# Tuning a helical minibinder against a Deinococcus DUF664 protein

The starting design is a 72-residue, three-helix minibinder that lays its second helix across a DUF664 domain-containing protein from Deinococcus, with the other helices touching on either side.

Target sequence: MKGAPMSIKAFLLQQFETEHQAFVQALKGIPEEQFSRASPCGGHSAAWMALHILDWTRLYLPEEQGGGPKATYAYLGWENEPWTQALKGEAAMSEATSQETILAALEAALAQAREGYARIPEQGFAPEYQIQTPFGERVLSDSLARQLRHIAYHRGQAVLLQRQL

Starting binder: MKSARERRAEARLDRLYRALLRSSPNGKLSPRDRRELRFAVLFALEMISEPADDPAAERRFDEMVDRYLARR

Computed backbone of the complex, before any changes:
Amino acid sequence: MKGAPMSIKAFLLQQFETEHQAFVQALKGIPEEQFSRASPCGGHSAAWMALHILDWTRLYLPEEQGGGPKATYAYLGWENEPWTQALKGEAAMSEATSQETILAALEAALAQAREGYARIPEQGFAPEYQIQTPFGERVLSDSLARQLRHIAYHRGQAVLLQRQL
Amino acid sequence: MKSARERRAEARLDRLYRALLRSSPNGKLSPRDRRELRFAVLFALEMISEPADDPAAERRFDEMVDRYLARR
Repeated sequence: MKGAPMSIKAFLLQQFETEHQAFVQALKGIPEEQFSRASPCGGHSAAWMALHILDWTRLYLPEEQGGGPKATYAYLGWENEPWTQALKGEAAMSEATSQETILAALEAALAQAREGYARIPEQGFAPEYQIQTPFGERVLSDSLARQLRHIAYHRGQAVLLQRQL
Repeated sequence: MKSARERRAEARLDRLYRALLRSSPNGKLSPRDRRELRFAVLFALEMISEPADDPAAERRFDEMVDRYLARR
């Protein structure tokens, strides 16, 4: 008997929920006194990882779903470059912001993203539906898949950092 | 140490940013230009996060930047 196949939207949202929960839990496992410190191998801090994923999460959402011009983007990956400084808002968080504040903001951004994606109709996740930008068309399902890989990458770094403490 | 790919992406973003500043009143980006700059940064970050160089993707990014600047 043929059942309804899991849709692309349902699959991606299931993966989104799973990966985001795992990422947040990995970050919560890092002690407050170590949260903003560089990793033992000289990599980024857990605070940076949280802020980085927060900013990418907001950037991926269409404006009507909670991203857009009011968001600040201090940690996209080029923090000291002039174009990043032009993107920072007045109230941008930093790695010096408390662990509690950073994690609360990350959890809020992830919840907002999940809700925003859930409101997008199934057809919005099809390969033929494109989001128009000044730089061309984006396919939402592809962007979300890239975001999932990116979150998993930094979750791995957070887990490694925790094990090295 | 930055890779050659990362250095190229930075040069492209710098080119875009400077062009936007030259056309901006008071040397500040408009809200629209700030929004579009962050999309350009997103495309650049996605491009350099791939396992290997993709010259076709780099050319497409350059073309998108050129189209954006021409349409302003």

Helices 1 and 2 of the binder meet around target W78 and W83, while helices 2 and 3 gather around target F135. Binder L42 lies against target W56, L59 and Y60, and binder E46 and E50 form salt bridges with target R146.

Every structure here, and every gain or loss in binding, is a computational estimate rather than a measurement. Each variant is built on the template, meaning the best design so far, and residues belong to the binder unless labelled as the target's.

## Around target W83

In the D14A+R34I+A44F variant, predicted binding is far stronger than in the starting design. A44 touches only target W78, whereas F44 reaches target W83 too, plausibly filling space between the tryptophans. I34 gives up the arginine's hydrogen bonds to the backbone of target A86 and L87, and A14 only grazes target W83, where D14 packed. Elsewhere, E46 gains a salt bridge with target R138. No mutation can be credited alone, and all three enter the template.

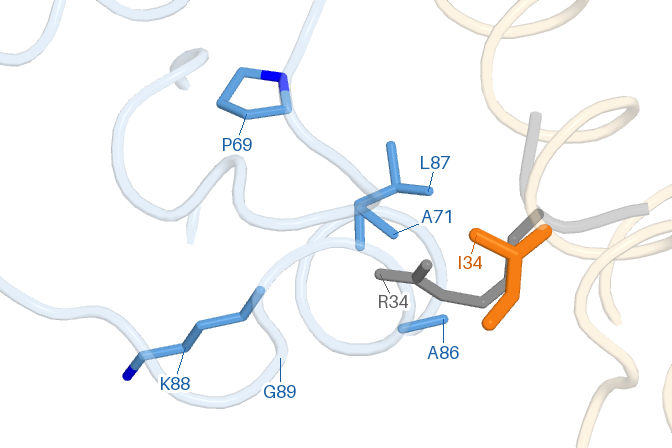
R34I near target A86 and L87, with the old side chain gray, the new one orange and target residues blue. In every panel, a dashed line is a polar contact in that particular model; the description keeps to bonds found in a majority of the models.

With R7E+Y17R, modelled binding suffers badly, and no reliable pose emerges. R7 has no steady target contact, but Y17 rests on target P82, W83 and A86. Replacing a ring with a flexible, charged side chain on that nonpolar patch is the likelier problem.

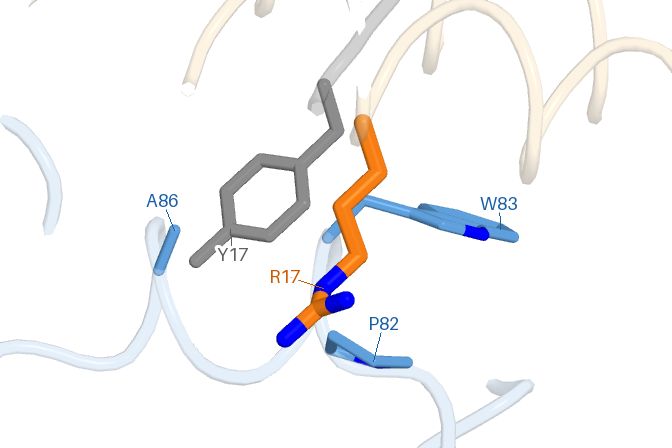
Y17R overlaid on the template's pose, beside target P82, W83 and A86.

## Helix 2 and its flanks

L42E+E46N likely makes a far looser binder than the template, and the complex cannot be placed with confidence. L42 packs against target L59, Y60 and R138, while E46 pairs with target R138 and R146. The mutations put a charge in a largely greasy spot and remove the neighbouring salt bridges, and either could contribute.

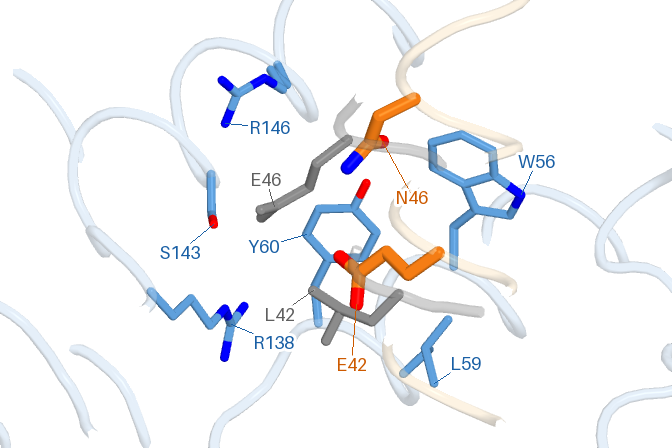
L42E+E46N overlaid on the template's pose, near target L59, Y60, R138 and R146.

In the L13F+I34W+I48K variant, the computed interaction is far weaker, with no dependable pose. In the template, L13 sits on target W83, I48 sits on target W78, and I34 just brushes target L87. The larger rings may crowd the interface, or lysine may cover the tryptophan less well than isoleucine.

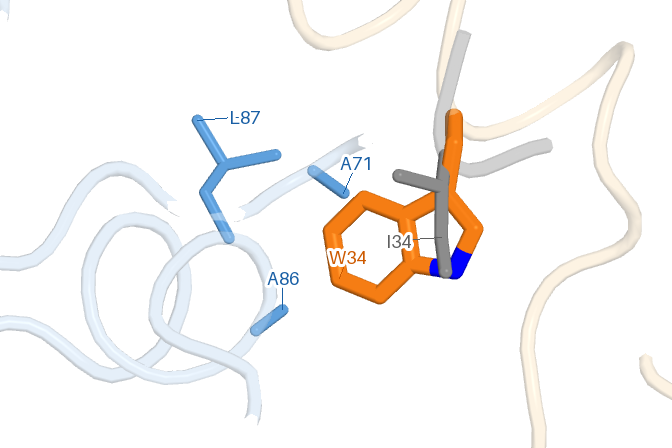
I34W superimposed on the template's pose, near target A71, A86 and L87.

For R38A+F44L+F61R, predicted binding drops sharply and the docking becomes uncertain. Alanine cannot keep R38's salt bridge with target E63, and leucine offers target W78 and W83 less surface than F44. F61 has no steady target contact, so any effect there may come through the binder's own fold.

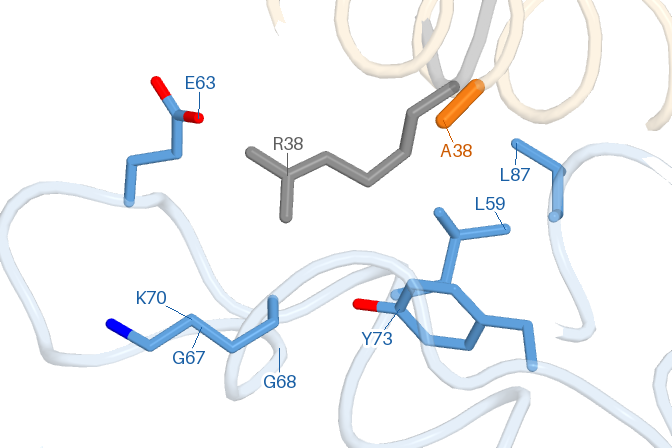
R38A overlaid on the template's pose, near target L59, E63 and Y73.

E6V+F39K is expected to loosen binding greatly, leaving no trustworthy pose. E6 only skims target W78, whereas F39 lies against target E63, T133 and P134. Losing that ring seems the larger cost, even though lysine could in principle pair with the target glutamate.

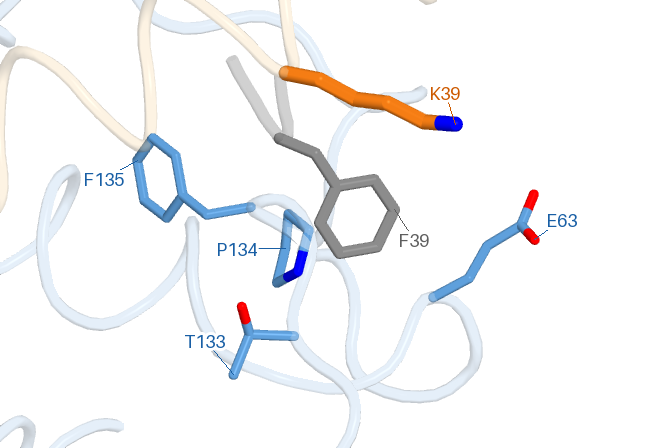
F39K with target E63, T133, P134 and F135.

In the A40G+F43L+S49Q variant, the modelled hold on the target is weaker. G40 nearly loses target F135, and L43 keeps target F135 and R138 but lets go of target T133, G136 and E137. Q49 adds a hydrogen bond to target Y60, apparently too little to offset the lost packing or glycine's tendency to destabilize helices.

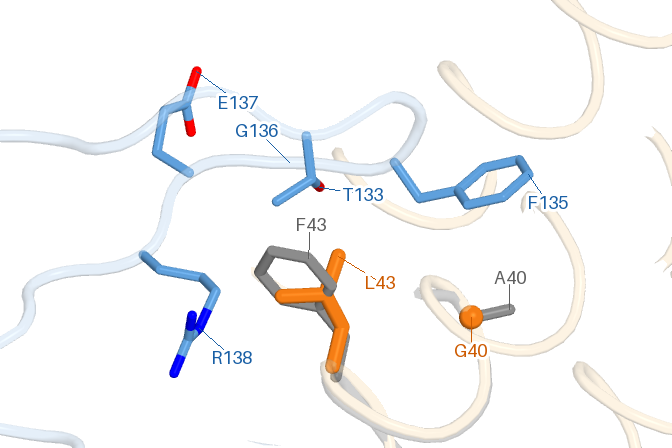
A40G+F43L beside the target stretch from T133 to R138.

With F44V+E46Q, computed binding suffers heavily. V44 keeps target W78 but no longer reaches target W83. Q46 merely rests against target R138, without the glutamate's salt bridges, hydrogen bonds or contact with target Y60. Both positions lose interactions and gain little, which probably explains the drop.

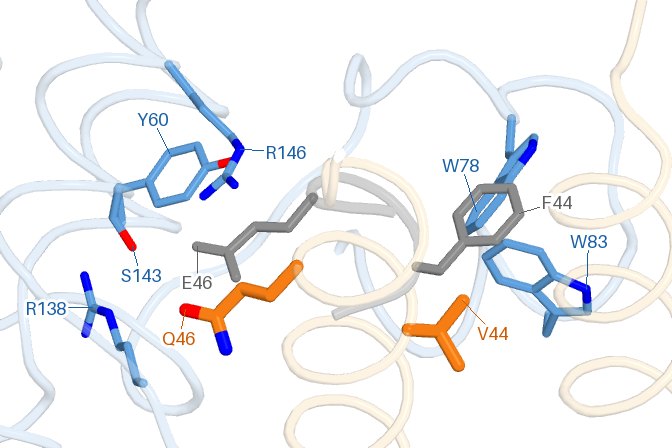
F44V+E46Q with target Y60, W78, W83, R138 and R146.

Y17H+E46L likely makes a tighter binder than the template. H17 stays on target P82 and W83 but loses target A86. L46 trades the salt bridges for packing against target W56, L59, Y60 and F135. This suggests the charge is dispensable when hydrophobic contact replaces it, something polar asparagine and glutamine are poorly suited to provide.

Both mutations are carried forward, though their effects cannot be separated. The pose also shifts: R38 now hydrogen-bonds to the backbone of target P69, A71, A86 and L87, and L42 lies against target P69, L87 and F135.

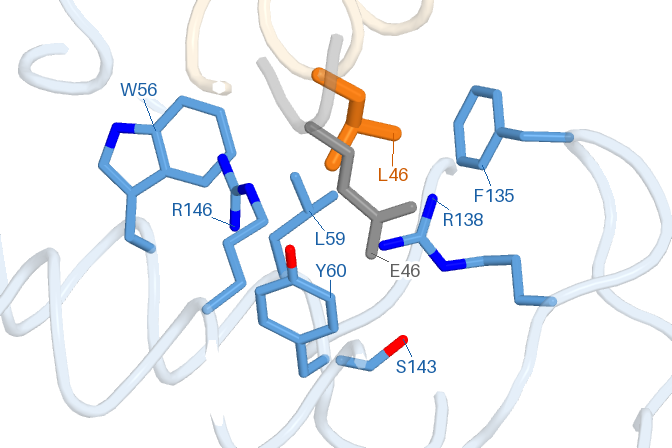
E46L among target W56, L59, Y60, F135, R138 and R146.

In the L37I+L42Y variant, the predicted association is far weaker, with no well-defined pose. Tyrosine may be too large or polar for the space L42 fills between target P69, L87 and F135. L37 touches target A86, and isoleucine, which branches close to the backbone, could also fit less well there.

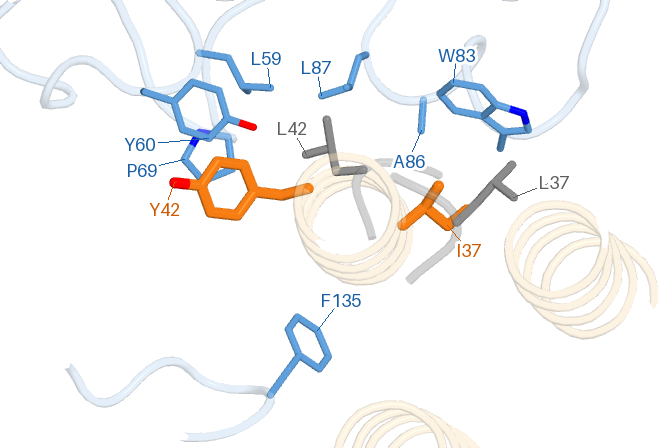
L37I+L42Y with target P69, A86, L87 and F135.

## Target W56, W78 and their surroundings

For E10F+L45F, modelled binding falls steeply. F10 still contacts target W78 and W83 but loses the hydrogen bond to the former. F45 keeps target W56 and W78 while exchanging target L76 for Y60, and neighbouring L46 loses target W56. The bulkier ring at 45 may be disturbing a close fit.

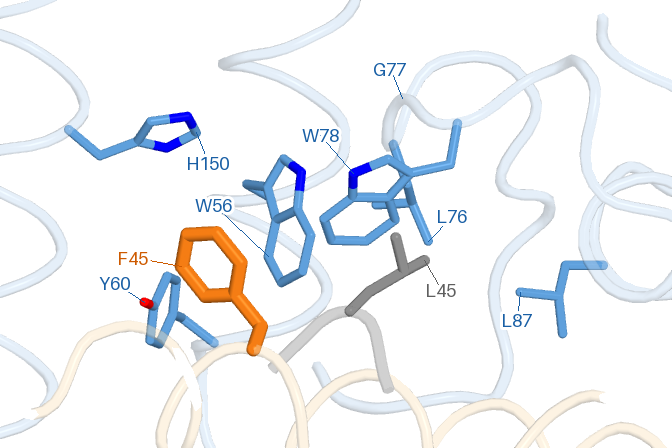
L45F among target W56, Y60, L76 and W78.

I48T+E50R is predicted to give a much looser binder, whose placement is unresolved. Threonine offers target W78 less nonpolar surface than I48 does. E50 forms a salt bridge with target R146, so arginine there would presumably turn attraction into repulsion.

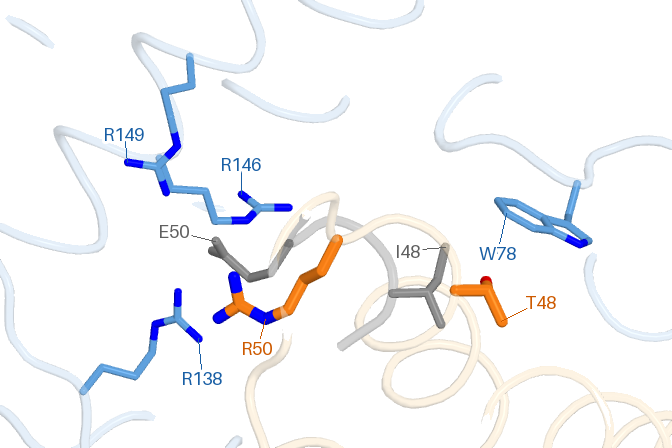
I48T+E50R overlaid on the template's pose, near target W78, R138, R146 and R149.

In the E6Q+L42T+L45I variant, computed affinity is far lower and no convincing pose appears. In the template, E6 touches target W78, L42 touches target P69, L87 and F135, and L45 touches target W56, L76 and W78. Both leucines become beta-branched residues, which may suit the helix and these surfaces less well.

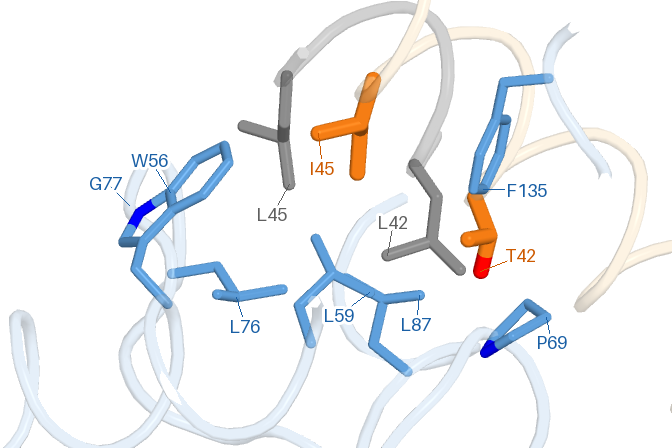
L42T+L45I superimposed on the template's pose, near target W56, P69, L76, L87 and F135.

## The patch by target P69 and L87

With L13S+L42D, predicted binding deteriorates severely, and the pose is unreliable. Serine shortens the side chain covering target W83, while aspartate brings a charge among target P69, L87 and F135. Burying that charge is probably costly, as may be true of the earlier glutamate.

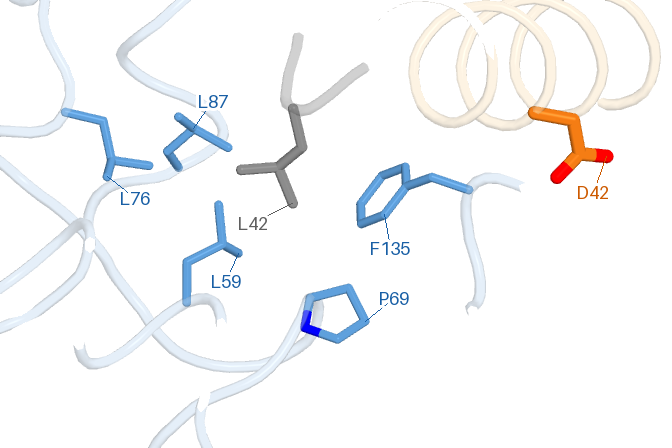
L42D overlaid on the template's pose, among target P69, L87 and F135.

R38A+L45A+S49A likely loosens the binder greatly, with no clear docking position. Alanine can supply neither R38's hydrogen bonds to the target backbone nor L45's reach across target W56, L76 and W78. S49 only grazes target W56 and R146, so it probably matters least.

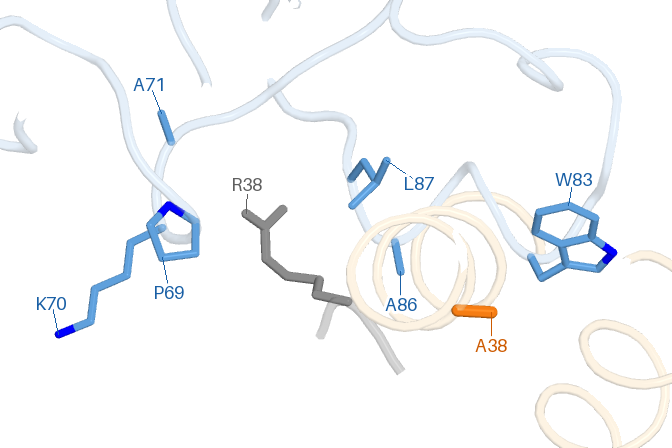
R38A superimposed on the template's pose, near target P69, A71, A86 and L87.

In the R38F+I48F variant, modelled binding is far weaker and the pose is again uncertain. Phenylalanine keeps bulk at 38 but cannot donate arginine's hydrogen bonds, hinting that size alone is insufficient. A ring at 48 could also crowd target W78.

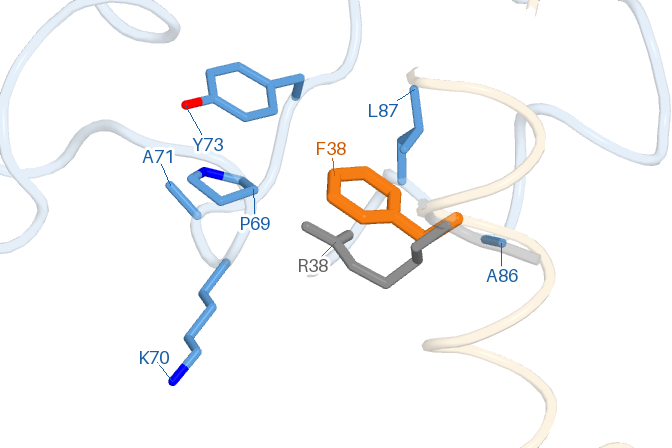
R38F overlaid on the template's pose, near target P69, A71, A86 and L87.

## Helix 1 and the tryptophan pair

With E10A+R32E, predicted binding improves. A10 stays against target W78 and W83, losing a hydrogen bond to the former but also removing a negative charge close to target E81. Relief of that repulsion is a plausible cause, although the variant containing E10F also removes the charge and fares poorly, perhaps through added bulk. Position 32 has no steady target contact before or after, so contacts cannot explain its share. Both mutations join the template.

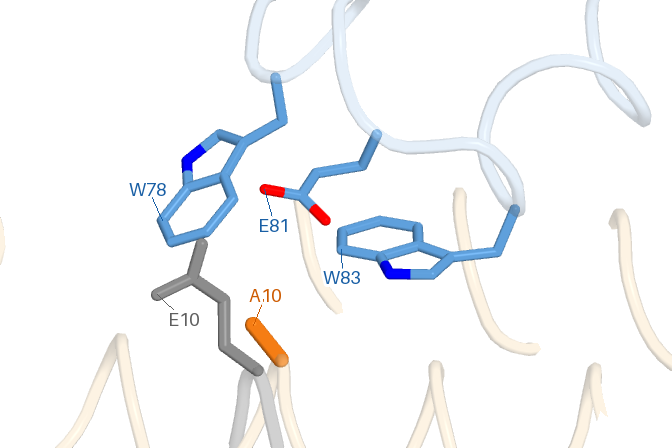
E10A beside target W78, E81 and W83.

L13M+F44L likely makes a far looser binder, without a dependable pose. Flexible methionine replaces the leucine on target W83, and position 44 loses the ring spanning target W78 and W83. Every variant that replaces F44 fares much worse, which points toward the ring, though none changes it alone.

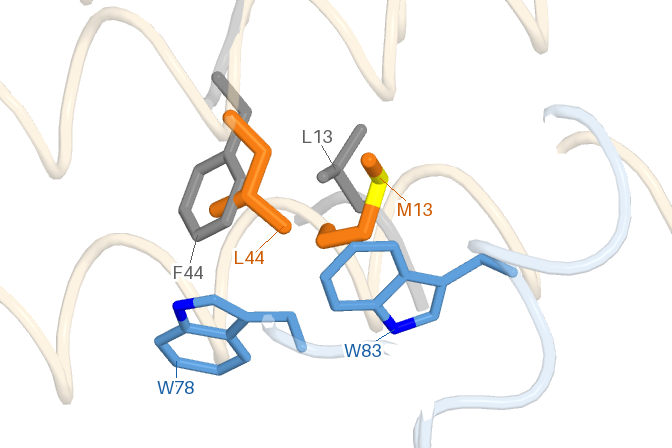
L13M+F44L overlaid on the template's pose, beside target W78 and W83.

## The interface as a whole

The best design carries E10A+D14A+Y17H+R32E+R34I+A44F+E46L and is predicted to bind far better than the start, with a confidently modelled interface.

Final binder: MKSARERRAAARLARLHRALLRSSPNGKLSPEDIRELRFAVLFFLLMISEPADDPAAERRFDEMVDRYLARR

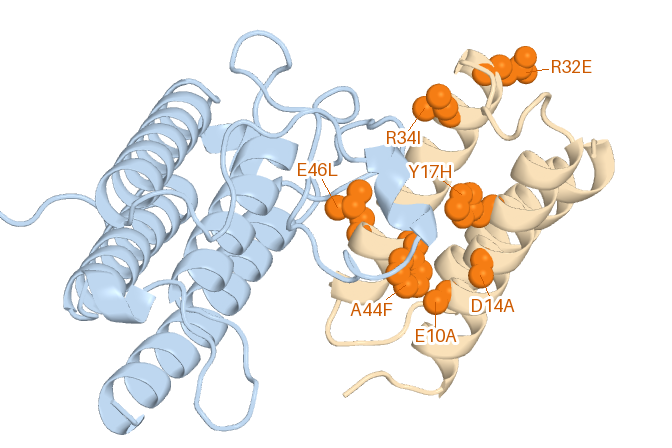
The final complex, with the target pale blue, the binder pale orange and side chains that differ from the start as orange spheres.

The predictions favor a mostly hydrophobic helix 2 with closely fitted side chains, though preferences at single positions are inferred from mutations made in groups. Target W78 and W83 are best served by phenylalanine at 44, surrounded by a small A10, aliphatic L13, V41 and I48, and a ring at 17. Leucines at 42, 45 and 46 cover the surface running from target W56 to target L87 and F135, while F39 and F43 add aromatic packing on target F135.

The favored polar residues have specific partners: R38 donates hydrogen bonds to the target backbone, and E50 pairs with target R146. The predictions argue against polar or charged residues at 42, shrinking F44, reshaping L45 or I48, removing R38, and placing like charges beside target E81 or R146.